The target is Ixochymostatin, from Ixodes.

Target sequence: MKTYVLQALLLTLAVAVVRAANTGIEWPPKPQKCAEGETWKECVGSSCAELTCEHPEPSLGCTYDCNYGCYCAPDFFRNANKECVKKDKCP

Starting nanobody, numbered sequentially rather than by an antibody scheme: QVQLQESGGGLVQAGESLRLSCAASGGTSRLYVMGWFRQAPGKEREFVASIRVGDGDTYAMDFVKGRFTISRDNSKNTLYLQMNSLKPEDTAVYYCAAFPYRLFRPRPSSAAYWGQGTQVTVSS

Here is the predicted structure of the unmutated complex.
């Protein structure tokens, strides 16, 4: 095998390894499994993405930002331990 | 492409401390959460702690609470894990992970950018 062919094979293998290590990330992110009490949301405004035990009232308007991720499902509230719980489990 | 480079691993005695670093480079403007995972020999990779980019809100597993502290230097895009009171059970390869979406409880299967890992060995 000629030297330049071996060098090209090594370069293509290195590129493939790097690409394989990053193949789990696309933009926008694909839905991921969420914890209990959470649901996957896409391009939500941060001010209305979920409720918290400290601020259990819905926001009247949403900020114009685009967030992806796991957020508390309807009727669930984020507590200080970062768990989404029903209202009666808030402190 | 986000690239993550861990450093700071090594061999230490039980009870000693180590500080791991993870430098992030590339398209880091979309990162929402960064975190640490570890994988001991013969075991599955497990979540250790995470920090939200921006406000610095943290979450850590009970098995490291009080011993490990996750932090981030926003100006350097660098994630840290301060590991105190190390035990032989903490022996593992530690991986930095970065997430372009919100979650507080990353799983090993969660889509992420990963570093190559840094070895931590704690001898008794």
């Amino acid at each position: 095998m000629k030297t330049y062919v071996l060098q090209a094979l090594l370069l293509t293998l290195a590129v493939a390894v790097v690409r394989a290590a990053n193949t789990g990330i696309e933009w926008p992110p694909k839905p991921q499994k969420c914890a209990e009490g959470e649901t996957w949301k896409e391009c939500v405004g941060s001010s209305c993405a979920e409720l918290t035990c400290e601020h259990p009232e819905p926001s009247l308007g949403c900020t114009y930002d685009c967030n992806y991720g796991c957020y508390c499902a309807p009727d669930f509230f984020r507590n200080a331990n970062k768990e989404c719980v029903k209202k009666d489990k808030c402190p | 492409q986000v690239q993550l480079q861990e450093s700071g691993g090594g061999l230490v005695q039980a009870g000693e401390s180590l500080r791991l670093s993870c430098a992030a480079s590339g398209g880091t403007s979309r990162l929402y959460v960064m975190g640490w995972f570890r994988q001991a020999p013969g075991k599955e990779r497990e979540f250790v702690a995470s920090i939200r980019v921006g406000d610095g809100d943290t979450y850590a597993m009970d098995f490291v609470k009080g011993r490990f502290t996750i932090s981030r230097d926003n100006s350097k895009n660098t994630l840290y894990l301060q590991m105190n009171s190390l035990k032989p059970e903490d022996t593992a390869v530690y991986y930095c992970a970065a997430f372009p979406y919100r979650l507080f409880r990353p799983r090993p299967s969660s889509a992420a950018y990963w570093g190559q890992g840094t070895q931590v060995t704690v001898s008794s």

All structures and effects described here are computed predictions, and no binding was measured.

## Variant 1: Y113R

Y113R is predicted to bind worse than the starting design. In CDR3, Y113 rests against I25 in a target loop, a nonpolar contact that a charged, flexible arginine probably supplies less well. The variant cannot be placed reliably, so its own contacts are unknown.

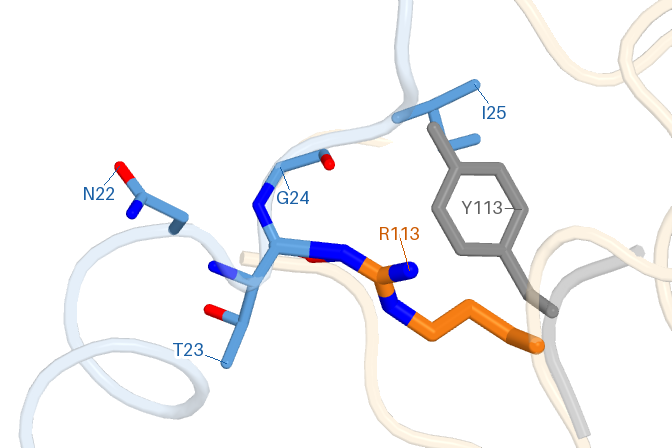
Y113R near target N22, T23, G24 and I25, with the old side chain gray, the new one orange and target residues blue. Throughout, dashed lines are the polar contacts of just the one model drawn; the discussion ignores those that don't recur across predictions.

## Variant 2: Y59R

With Y59R in CDR2, predicted affinity is far lower. The tyrosine only grazes target N81 and K82, and the variant's binding mode is uncertain. A positive charge beside K82 may be unfavorable.

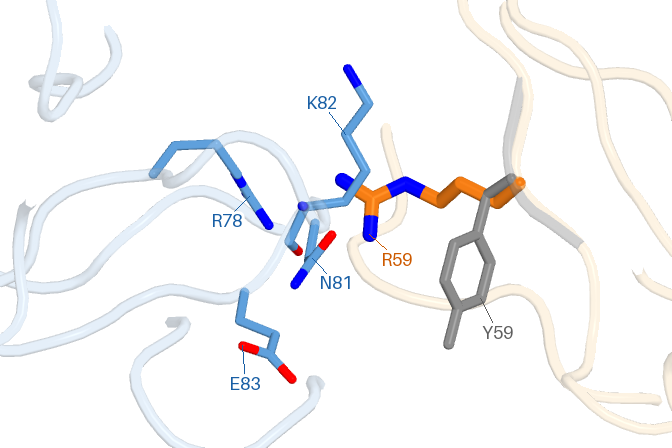
Y59R laid onto the parent's pose, with target R78, N81, K82 and E83.

## Variant 3: Y101L

Y101L is predicted to bind far worse. This CDR3 tyrosine nestles among target P29, Q32, W40, Y68 and G69. The variant has no dependable placement, but leucine, though hydrophobic, probably lacks the reach and flat face to cover that surface.

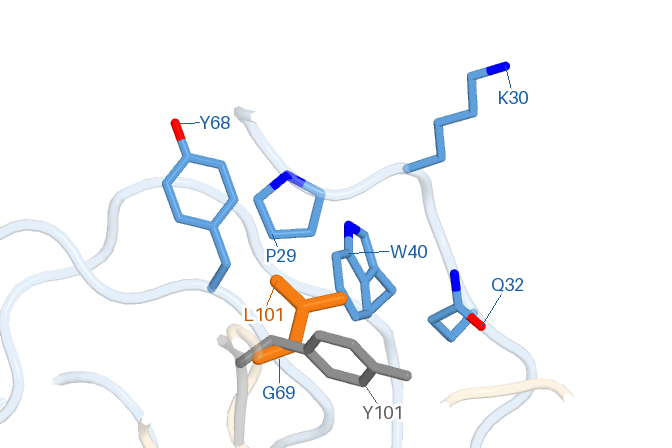
Y101L laid onto the parent's pose, with target P29, K30, Q32, W40, Y68 and G69.

## Variant 4: R30K and L103Q

Together, R30K and L103Q lower predicted affinity. In the parent, R30 of CDR1 lies against target W27, and L103 of CDR3 against target C70. Lysine lacks arginine's flat guanidinium group, and glutamine is more polar than leucine. The new complex is unresolved, and neither mutation can be singled out.

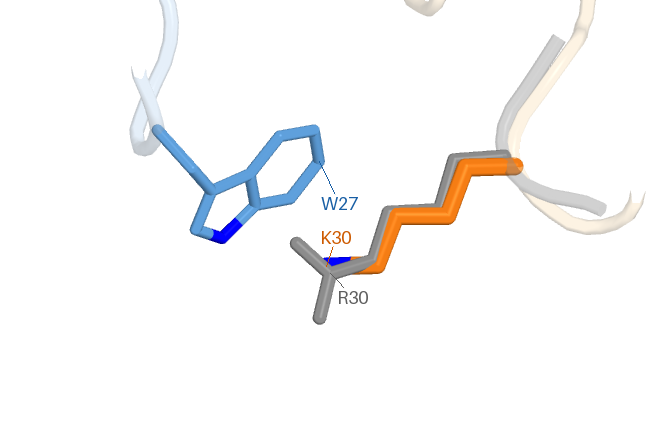
R30K beside target W27.

## Variant 5: Y101R and F104E

The variant with Y101R and F104E is predicted to bind far worse, and its position on the target is unclear. Both CDR3 rings give way to charges: Y101 at the patch around target W40, and F104 against target R78 and K82. Glutamate could in principle pair with those basic residues, but any such benefit fails to offset the combined cost.

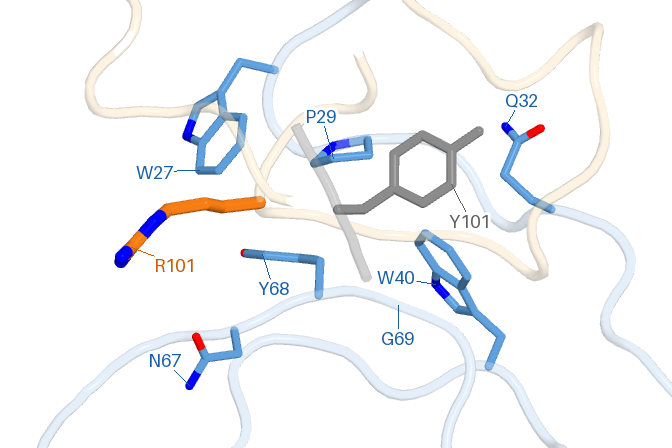
Y101R laid onto the parent's pose, with target W27, P29, Q32, W40, N67, Y68 and G69.

## Variant 6: D57K

Predicted affinity falls steeply with D57K. In CDR2, D57 forms a salt bridge with target K82. No trustworthy complex emerges for the variant, but reversing the charge likely turns that attraction into repulsion.

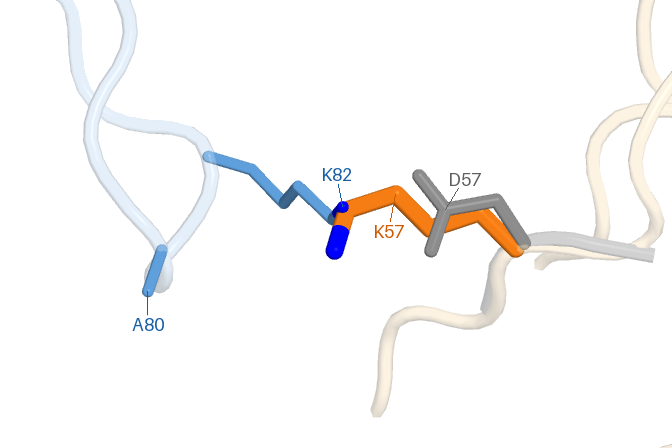
D57K laid onto the parent's pose, with target A80 and K82.

## Variant 7: P100W

P100W is predicted to bind much worse. The compact CDR3 proline fits against target I25 and W27 and restricts the binder's backbone. Tryptophan may crowd the site or loosen the loop, although the variant's structure is too uncertain to tell.

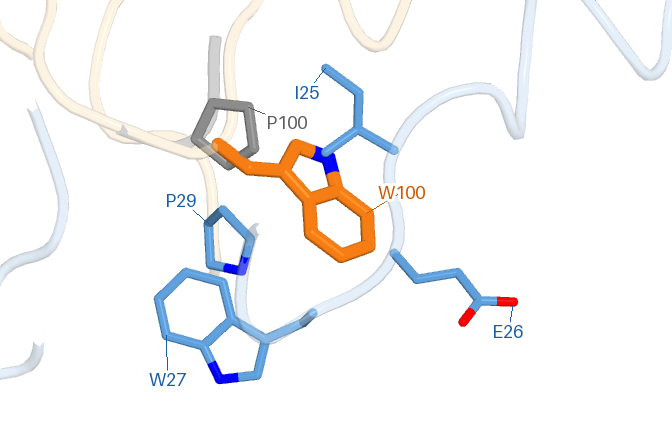
P100W with target I25, E26, W27 and P29.

## Variant 8: Y32S

Y32S in CDR1 is predicted to bind better and becomes the parent. The tyrosine leans on N67 in a target strand, whereas serine makes no lasting contact. Losing a contact does not itself explain the gain, but a smaller side chain may let nearby residues settle more comfortably.

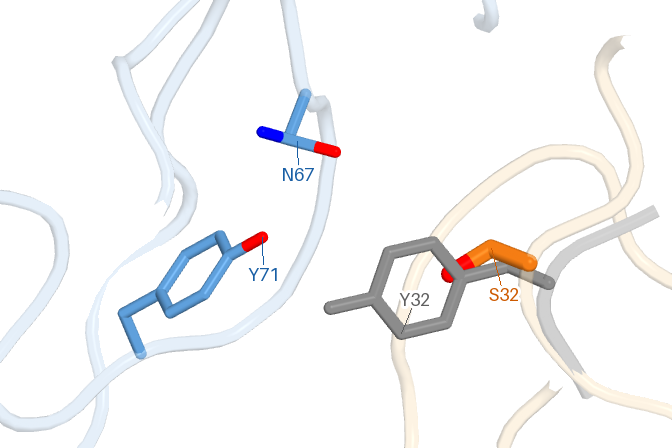
Y32S with target N67 and Y71.

## Variant 9: R30Q and F104I

R30Q with F104I leaves predicted affinity about the same, and neither is kept. Q30 gives up the contact with target W27, while I104 still lies against target R78 and K82. Nonpolar bulk against their long side chains may therefore suffice without a ring, although the mutations could have offsetting effects.

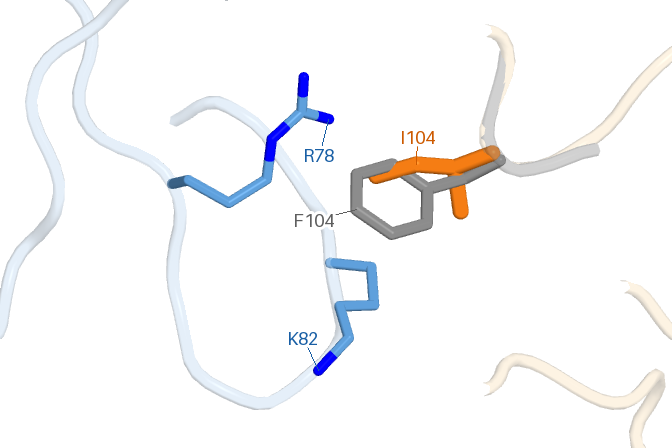
F104I with target R78 and K82.

## Variant 10: A111H

Predicted affinity is lower with A111H in CDR3. Histidine preserves this position's backbone hydrogen bond to target Q32 and adds contact with target I25, but binder R107 loses touch with target K33. The larger side chain may shift this stretch of the loop at a net cost.

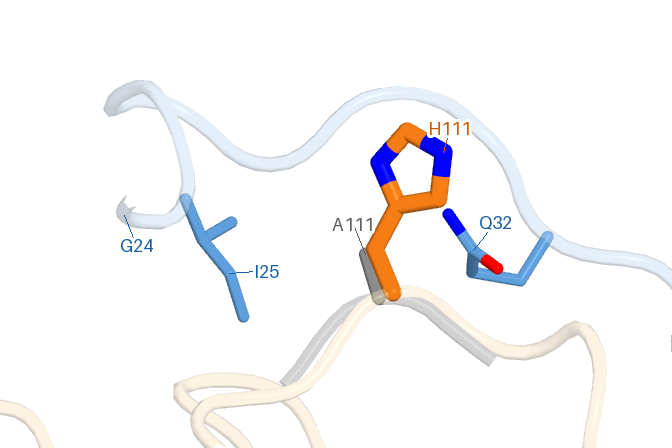
A111H with target G24, I25 and Q32.

## Variant 11: T58Y

T58Y in CDR2 is predicted to bind better and joins Y32S in the parent. Threonine and tyrosine both merely brush target K82, and binder L103 eases away from target C70. These contacts do not account for the improvement.

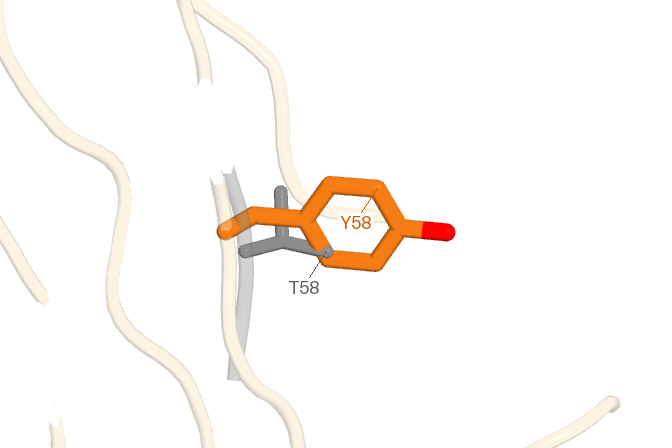
T58Y, with no target residue near enough to be drawn.

## Variant 12: L103T and Y113R

Combining L103T and Y113R raises predicted affinity, and both are carried forward. Neither new residue holds a steady contact, so the faint touch on target C70 and the tyrosine's contact with target I25 disappear. Framework V2 of the binder now meets I25. Binder Y101 gains contact with target G69 and loses Y68, while binder R107 leaves target K33 to hydrogen-bond with target Q32, which loses its bond to the backbone of binder A111.

This rearrangement may underlie the gain. Y113R alone lowered predicted affinity in the starting design, so its effect may depend on context, or L103T may outweigh it.

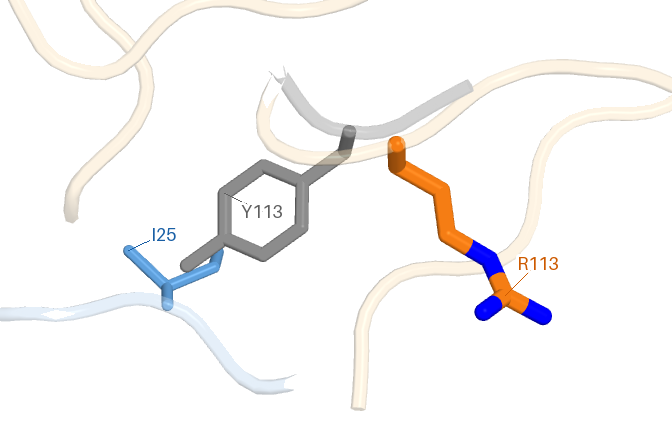
Y113R beside target I25.

## Variant 13: L31G

L31G in CDR1 is predicted to bind far worse. Leucine only skims target I25, and glycine makes no stable contact. Binder R30 loses target W27, and binder R107 loses its hydrogen bond to target Q32. Binder Y101 regains target Y68, while binder R102 gains a salt bridge with target E50 but approaches the like-charged target R78. The leucine may support CDR1's shape, which flexible glycine would weaken.

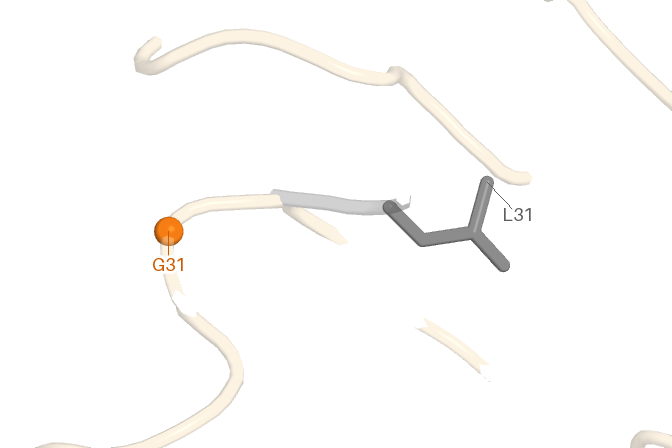
L31G, with the parent laid onto the new pose and no target residue in drawing range.

## Variant 14: Y101R

On its own, Y101R gives lower predicted affinity than the parent. Arginine still reaches target P29, Q32 and W40 and adds a hydrogen bond to the backbone of target K30. It loses target G69, however, and binder R107 no longer bonds to Q32. Taken with Y101L, this suggests that neither length nor hydrophobicity alone replaces the aromatic ring.

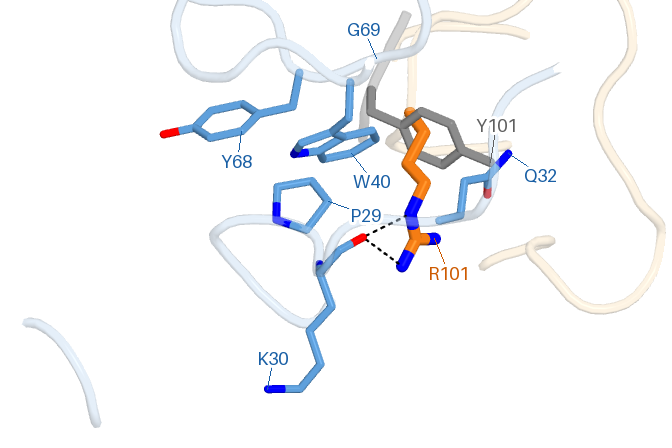
Y101R with target P29, K30, Q32, W40, Y68 and G69.

## Variant 15: S32N and Y59R

S32N with Y59R is predicted to bind worse. N32 lightly touches target W27, which serine does not. In this parent Y59 lies against target N81 and K82, and arginine retains only K82. Binder R107 also trades its bond to target Q32 for contact with target K33. The result agrees with Y59R alone and may again reflect like charges meeting, but the share due to S32N is unknown.

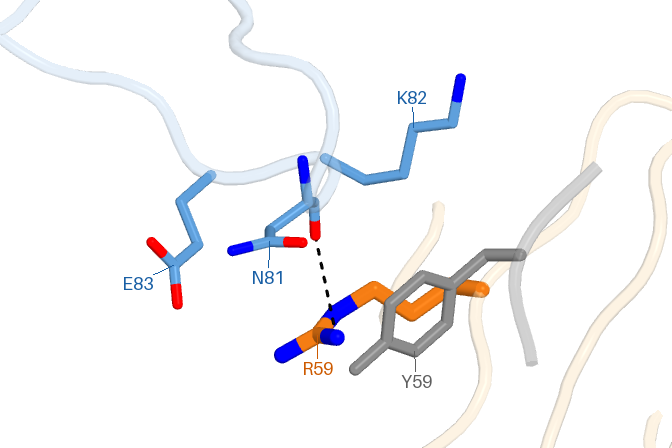
Y59R with target N81, K82 and E83.

## Variant 16: S110P

Predicted affinity is essentially unchanged by S110P in CDR3, and the parent stays. Proline drops serine's marginal contact with target Q32, and binder R107 loses its bond to that residue. Binder Y101 exchanges target G69 for Y68, and binder R113 replaces A112 against target I25. These shifts appear to balance out.

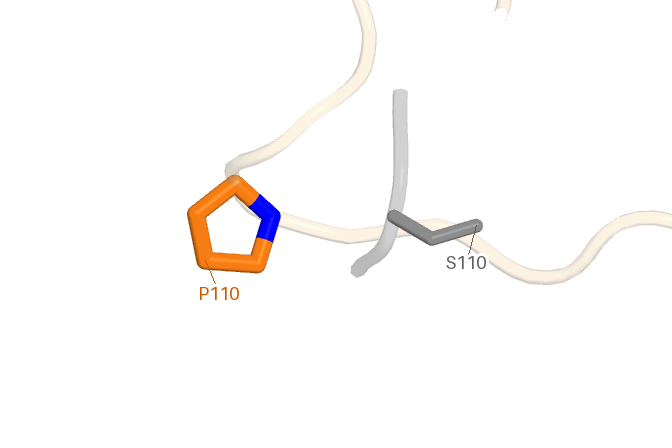
S110P, with the parent laid onto the new pose and no target residue close enough to show.

## The resulting design

The best design is variant 12, which carries Y32S, T58Y, L103T and Y113R. It is predicted to bind far better than the starting nanobody, with a confidently modelled interface.

Final sequence: QVQLQESGGGLVQAGESLRLSCAASGGTSRLSVMGWFRQAPGKEREFVASIRVGDGDYYAMDFVKGRFTISRDNSKNTLYLQMNSLKPEDTAVYYCAAFPYRTFRPRPSSAARWGQGTQVTVSS

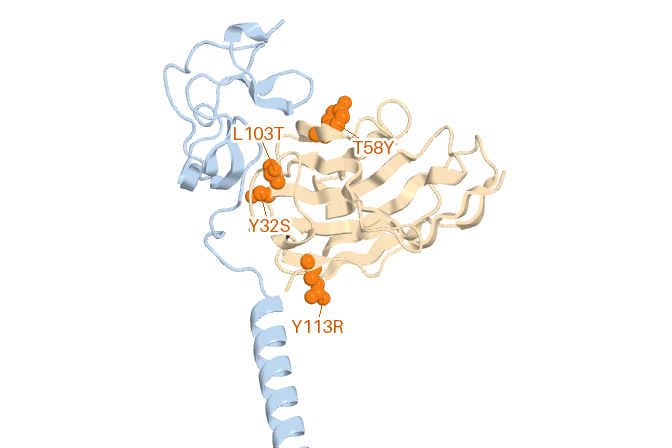
The final complex, with the target pale blue, the binder pale orange and side chains that differ from the start as orange spheres.

## What the predictions favor

The predictions favor a CDR3 with compact proline at 100 against target I25 and P29, and tyrosine at 101 against target P29, Q32, W40 and G69. Binder R102 pairs its backbone with the target strand at Y68 and C70 and rests on Y71, though it was never mutated. Position 104 appears to suit a hydrophobic side chain, phenylalanine or possibly isoleucine, against target R78 and K82.

In CDR2, the predictions favor acidic D57 and aromatic Y59 beside target K82, with tyrosine at 58. In CDR1 they favor keeping L31 and having a small serine at 32. Binder R30 against target W27 and binder R107 bonded to target Q32 may be dispensable, since variants lacking either contact have similar predicted affinity.

The changes to avoid are positive charge at 57 or 59, loss of the ring at 101, bulk at 100 or 111, and glycine at 31. None of the retained mutations makes a firm target contact itself, so the predicted gains probably come from adjusting the surroundings of the central contacts.